# Side-chain substitutions in a minibinder against CasE

The starting design is an 82-residue helical minibinder, modelled against the CRISPR system Cascade subunit CasE from Telmatospirillum sp.

Target sequence: MTFLTLAELRGDTRQALDLVRALGRDAGQDGGHRLIWSLFGGDAGARRDFLYRTSPGRRFLIVSARMPAGDPAIWRLQSKPYAPAIVVGQRFGFSLRVNPSMSLSQPARGKSKRLDLFQYHKITSPGAIDPAEREALVLAWLERKLAGLGAALETEMSFLSGLQPIRLRGKERNGRSALLTAADTEGVLSVTAPEVLSAALTAGIGHGKAYGLGLLLLRPLGPPNDARV

Starting binder sequence: MSRRSRLINKELEKVMNSKNSVVSPKDAERFLKRLLDKLEREAKESGDSEDSEEYVEKKFKEYADEFHEFITDYIKFIYLSE

The two are predicted to dock like this:
């Protein structure tokens, strides 16, 4: 059974205020993962079985196999079973924070190397890219990704709403932190394979799930406007 | 003010007045401009110039209404409604 939880850090207790202050000192994106992990017993050896998304107002949306539990002096939690009804041809509004990555084939080494989408593009199609090209690259990547996950992107109704690096704590080389690209995308998709898409809603999309990436949020759209034509 | 600017600004006012929007006015403007460009190109390719402006305005409103629907804060609608 899968759960959908709205988790909110309280703003009116000393315990919650102390935790928020501690999070401010650890402004790295890794702090959110540790915070959410604490809702599941804090067992760092256990396999991660949750996805999360940060939201304004110290709120988190969590999709998990286990029901989260937290100190009520720190957390306000609202959980429900998560089994969205998804059928072929259904249209959804979506929101997805995701790491766009590509595999670069290295035949001489018998393996592939994973690259950030923009790093991959720089190698395979050199040249400066402007903001509109950047958006088109992300949307083309997303279209292919979703096609393999049982959804068809309506590219013309979709857009890039944010693009920012995430610093990977503890993965420094030569005095520099490793970076993970986070792309915020919004738009419309339609369902092509309901079972595949349902699995992706709980498994997550792409890399960086520990940093709050990969949780696909869906909103049913009203009847199509062209149904009145 | 041009017809294009009037159409876009009307929809942007809805974003700026909305408490539930999850996108910036700048990103919304970029999307709305791209949408209008697409519709104008499609109307030009269909060849009926007398009705194409009215067609574009009608379709722009239809897709813009859908846009406003999906940029709403998902926590309020996805989780709490079902």

All structures here are computed, and every verdict on binding comes from a prediction of the interface, not from a measurement.

The binder sits mainly against the target's β-strands. From its helices 2 and 3, F31, F67, F70 and I71 gather around target F159, while binder R30 and R34 form salt bridges with target E135. Helix 4 of the binder extends the interface: its Y74 lies against target G93, F94, S95, L217 and R219, and its I75 and Y79 reach target L6. Each variant is made from the best design so far and compared with it.

## 1. F77→M

Replacing F77 in binder helix 4 with methionine is predicted to be damaging, and the mutation is dropped. Both side chains rest against target R219, so the contacts alone do not explain the difference. A flat ring may stack against arginine better than a flexible chain does.

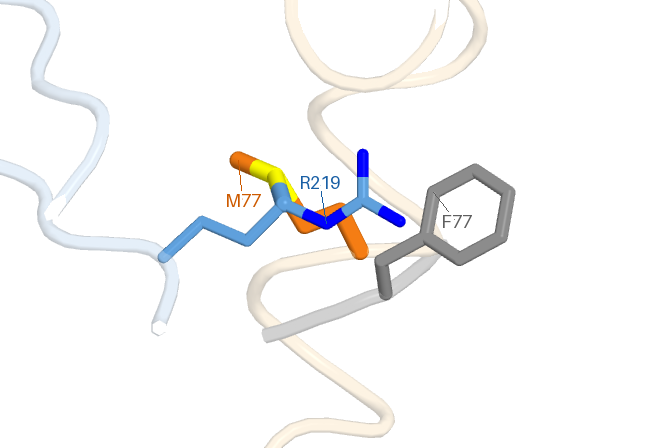
F77→M beside target R219, with the old side chain in gray, the new one in orange and target residues in blue. The close-ups each come from a single predicted structure, whose polar contacts are dashed; only those that persist from model to model count as bonds in the text.

## 2. Y74→N

With Y74→N, also in helix 4, the design falls far behind in the prediction, so tyrosine stays. Tyrosine lies across target G93, F94, S95, L217 and R219 and hydrogen bonds to the F94 backbone. Asparagine offers only a hydrogen bond to S95, and is probably too small to cover this surface. The binder shifts, gaining a salt bridge from its E69 to target R219 but losing other contacts, including that of its F70 with target M157.

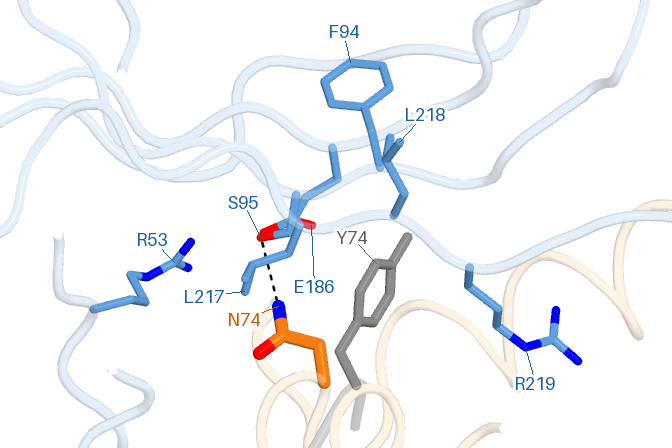
Y74→N among target R53, F94, S95, E186 and L217 to R219.

## 3. Y79→F

The Y79→F variant comes out ahead in the prediction and becomes the best design so far. Near the end of helix 4, tyrosine touches target L6 and Q78 and hydrogen bonds to the backbone of Q78 and S79. Phenylalanine gives up this position's hydrogen bonds but settles against target L4, T5, L6, L61, Q78 and K80. Losing the hydroxyl seems to let the ring fit more fully into a leucine-rich patch.

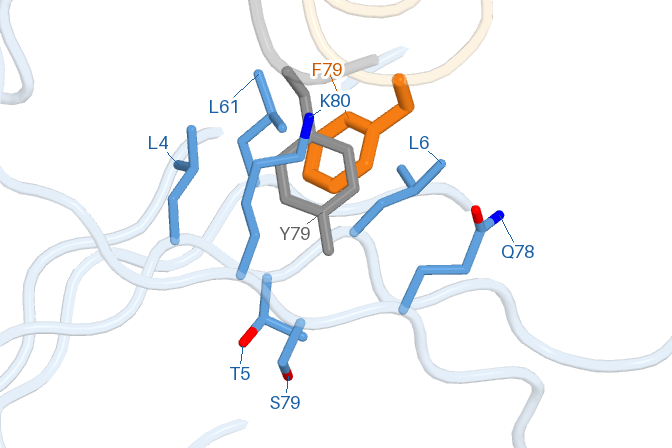
Y79→F with target L4 to L6, L61 and Q78 to K80.

## 4. F77→Y

F77→Y is predicted to be tolerated, without a gain, and is not kept. Either ring lies against target R219 and P220. The added hydroxyl finds no partner, which suggests that the ring does the work.

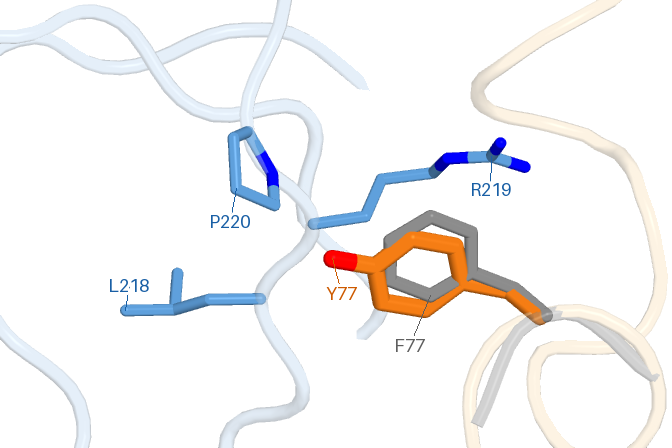
F77→Y beside target L218, R219 and P220.

## 5. Y74→R

Arginine at binder position 74 is predicted to be severely damaging and is discarded. It hydrogen bonds to target S95, forms a salt bridge with E186 and still touches L217, but it brings a positive charge close to target R53. Tyrosine's hydrogen bonds to the G93 and F94 backbone vanish, and binder F70 loses contact with target F159 and E186. The new salt bridge apparently cannot repay these losses.

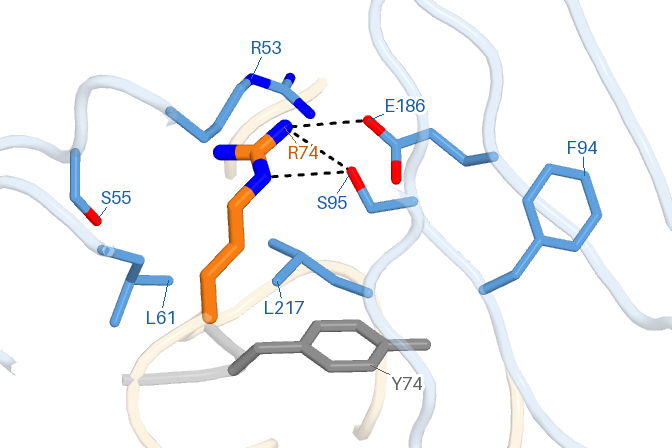
Y74→R among target R53, S55, L61, F94, S95, E186 and L217.

## 6. F67→H

F67→H, in binder helix 3, leaves the design far behind in the prediction and is not adopted. Phenylalanine meets target F159 as part of a nonpolar cluster. The histidine variant cannot be placed reliably on the target, so its contacts are unknown. A smaller, more polar ring may disturb the cluster or the binder's own fold.

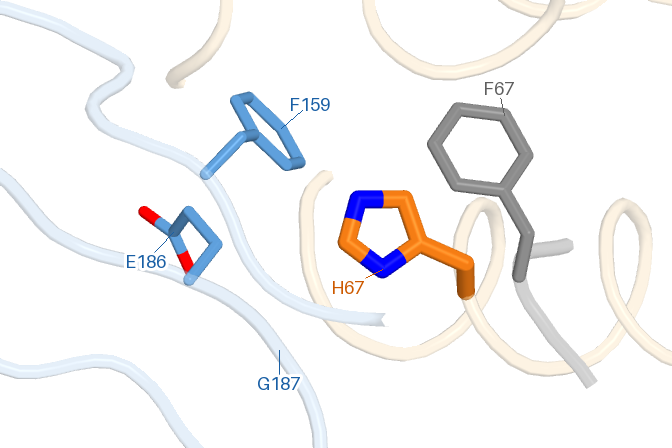
F67→H near target F159, E186 and G187.

## 7. K59→D and F67→V

Together, the helix 3 mutations K59→D and F67→V are predicted to be highly damaging, and neither is retained. Binder K59 has no consistent target partner, whereas F67 touches target F159. Again the model finds no dependable placement. Removing the phenylalanine is a plausible cause, given the histidine result, but the charge reversal at position 59 may also contribute.

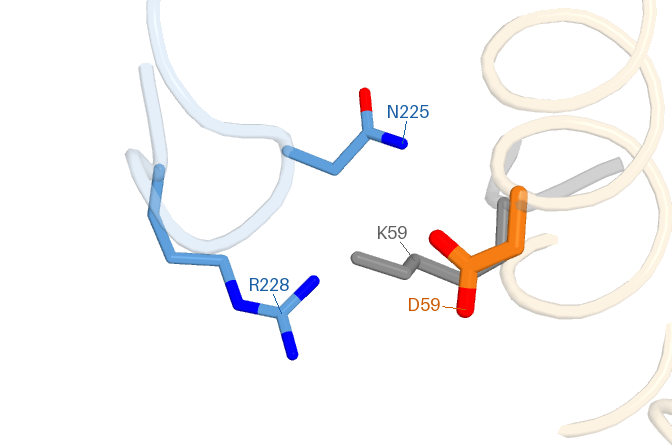
K59→D near target N225 and R228, with the variant overlaid on the earlier design's pose.

## 8. Y74→V

The prediction puts Y74→V far behind, and tyrosine is retained. Of the target surface that tyrosine covers, valine reaches only L217, and it cannot supply the hydrogen bonds to G93 and F94. Binder E66 gains contact with target L221, but binder R30, F70 and I75 each lose an interaction. Nonpolar character alone appears insufficient here.

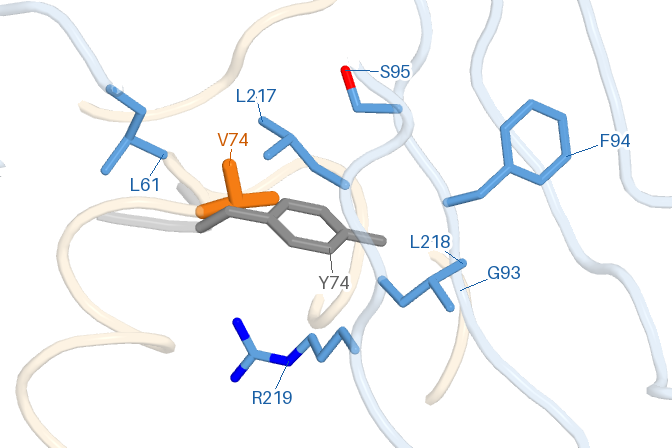
Y74→V with target L61, G93 to S95 and L217 to R219.

## 9. I78→L

I78→L in helix 4 is predicted to be advantageous and joins Y79→F in the best design so far. Both isomers touch target L4 and hydrogen bond through their backbone to target K80, so the contacts do not account for the gain. Leucine generally suits a helix better than β-branched isoleucine, and its shape may also fit L4 more closely.

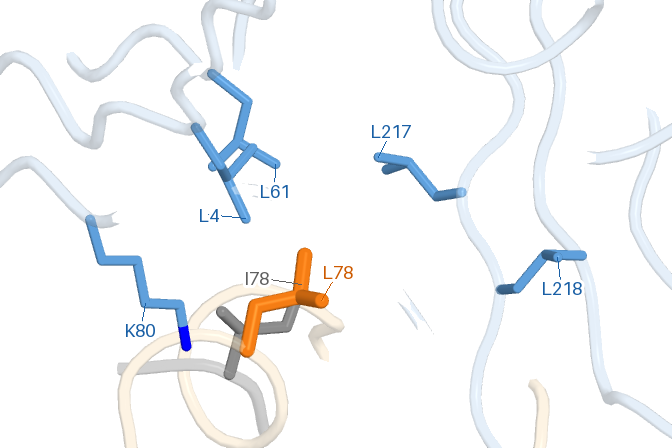
I78→L near target L4, L61, K80, L217 and L218.

## 10. I75→E

The I75→E variant comes out level in the prediction, so isoleucine remains in helix 4. Isoleucine rests against target L6, R59 and L61. Glutamate still touches the leucines, and adds a hydrogen bond to target S55 and a salt bridge with R59. Binder D73 meanwhile loses its own salt bridge with R59, so the new pairing may simply replace the old one.

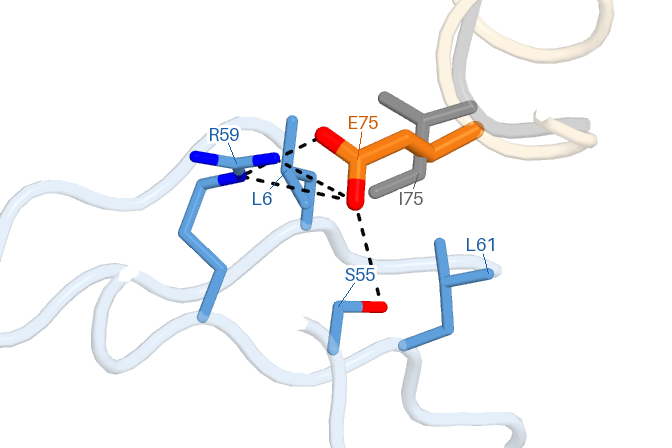
I75→E with target L6, S55, R59 and L61.

## 11. F77→Y

Repeated with L78 now beside it, F77→Y again makes no appreciable difference to the prediction and is set aside. Tyrosine meets target R219 and P220 just as phenylalanine does.

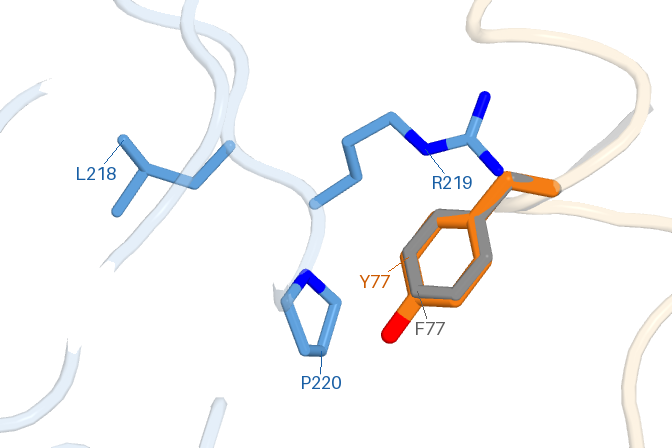
F77→Y next to target L218, R219 and P220.

## 12. Y74→I

Y74→I is predicted to do serious damage and is not carried forward. Like valine, isoleucine touches only target L217 and lacks tyrosine's hydrogen bonds to the target backbone. Binder D27 also loses contact with target S161, as does binder I75 with target L61. The substitutions at position 74 together suggest a need for a broad ring with a polar tip, although none separates those features.

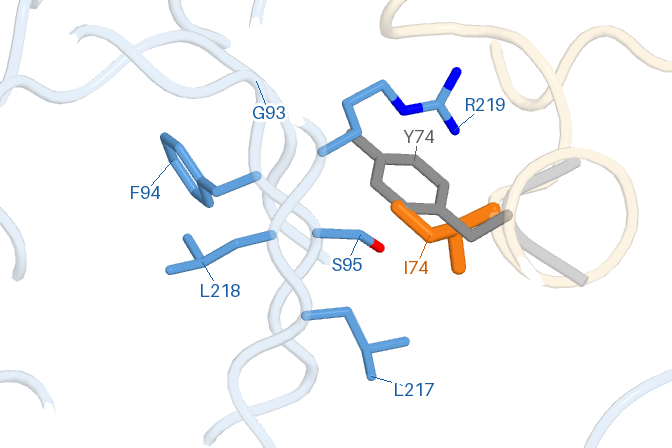
Y74→I among target G93 to S95 and L217 to R219.

## 13. E66→D

Shortening E66 in binder helix 3 to aspartate is predicted to be neutral, and glutamate is kept. The salt bridge with target R91 survives, suggesting that the charge matters more than the exact length. Elsewhere, the backbone of binder T72 gains a hydrogen bond to target R219, while binder D27 loses contact with target S161.

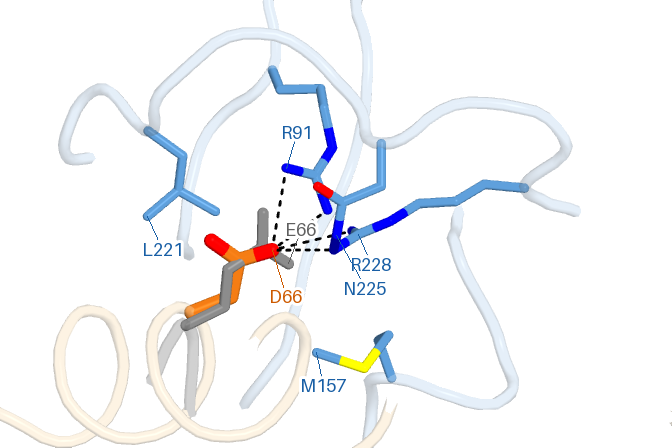
E66→D with target R91, M157, L221, N225 and R228.

## 14. D27→F and K38→V

Combining D27→F and K38→V in binder helix 2 sets the design far back in the prediction, and both are dropped. Beforehand, D27 touches target S161 and K38 forms a salt bridge with target E156. The variant's position on the target is too uncertain to interpret. Crowding by phenylalanine or removal of the lysine could be responsible, and this pair cannot distinguish them.

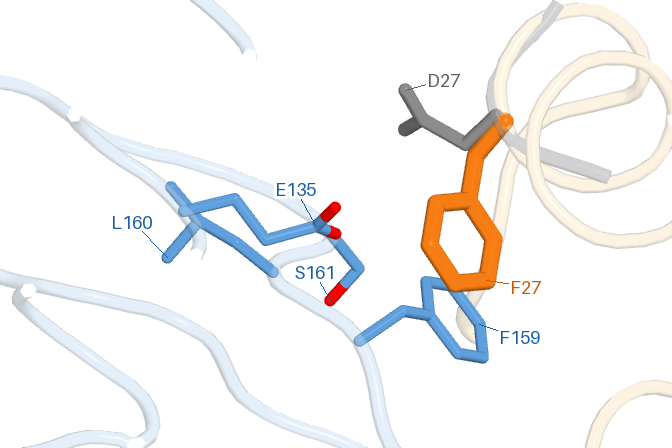
D27→F near target E135 and F159 to S161, with the variant overlaid on the earlier design's pose.

## 15. D27→V and F77→Y

The variant carrying D27→V and F77→Y comes out ahead in the prediction, and both mutations enter the best design so far. Aspartate touches only target S161, whereas valine also reaches F159, extending the nonpolar cluster. Binder R34 gains a hydrogen bond to the backbone of target T155, and Y77 keeps the contacts with target R219 and P220. Because F77→Y alone was neutral in the same background, valine is the likely source of the gain.

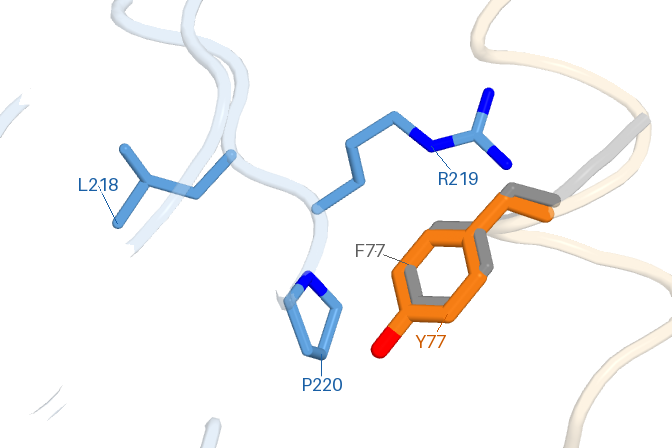
F77→Y, one of the paired mutations, beside target L218, R219 and P220.

## 16. T72→S

T72→S, in the binder loop before helix 4, is predicted to be tolerated but brings no advantage, so threonine stays. Threonine only grazes target R219, while serine hydrogen bonds to it through the main chain. That bond also appeared with threonine in variant 13, so it does not require serine.

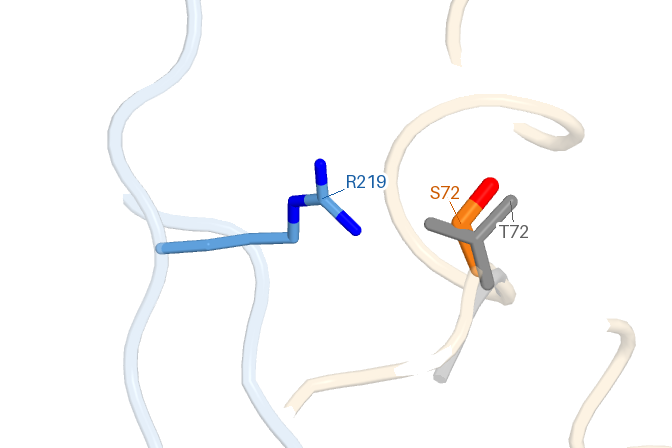
T72→S beside target R219.

## 17. D48→L

The prediction is essentially unchanged by D48→L, which is not taken up. This binder loop position makes no lasting contact with the target as either residue, which probably explains why so large a chemical change matters so little.

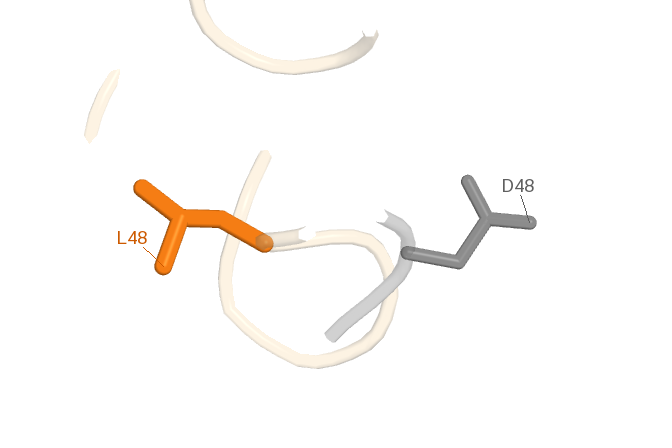
D48→L, with the old binder overlaid on the new pose and no target residue close enough to draw.

## 18. K38→Y

With K38→Y in helix 2, the design draws level in the prediction, and lysine is retained. Both side chains lie against E156 in a target loop. A positive charge therefore seems dispensable at this position.

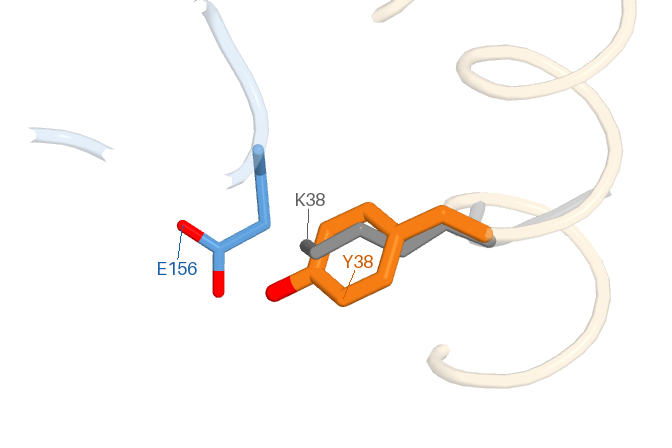
K38→Y beside target E156.

## The resulting design and what the predictions favor

The best design overall is variant 15, which carries D27→V, F77→Y, I78→L and Y79→F. It comes out far ahead of the starting design in the prediction, and its interface is modelled with confidence.

Final binder sequence: MSRRSRLINKELEKVMNSKNSVVSPKVAERFLKRLLDKLEREAKESGDSEDSEEYVEKKFKEYADEFHEFITDYIKYLFLSE

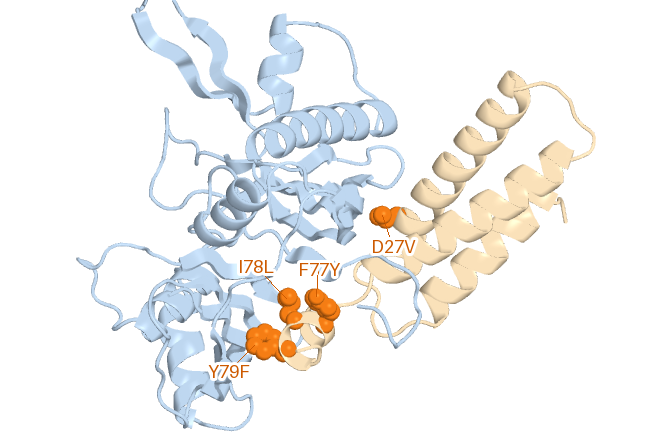
The final complex, with the target in pale blue, the binder in pale orange and the side chains that differ from the start as orange spheres.

The predictions favor a binder that covers the target's strands with well-fitted aromatic and nonpolar side chains. Binder position 74 calls for tyrosine, spanning target G93 to S95 and L217 to R219 while hydrogen bonding to the backbone. Target F159 is best met by a nonpolar cluster that includes binder F67 and F70 and probably benefits from valine at 27. Near target L4, L6 and L61, the preferred binder residues are leucine at 78 and phenylalanine at 79. Position 77 favors either phenylalanine or tyrosine against target R219 and P220.

Salt bridges border these patches, joining binder R30 and R34 to target E135, binder E66 to target R91, and binder D73 to target R59. The arginines and D73 were never varied, so their importance is untested. Binder positions 38, 48, 66, 72 and 75 each accept the single substitution tried.

The predictions argue against small or charged replacements for Y74, removing the phenylalanine at 67, methionine at 77, and the combination of F27 with V38. Extra hydrogen bonds and salt bridges do not by themselves bring a predicted advantage here, and the gains appear to come from a better nonpolar fit.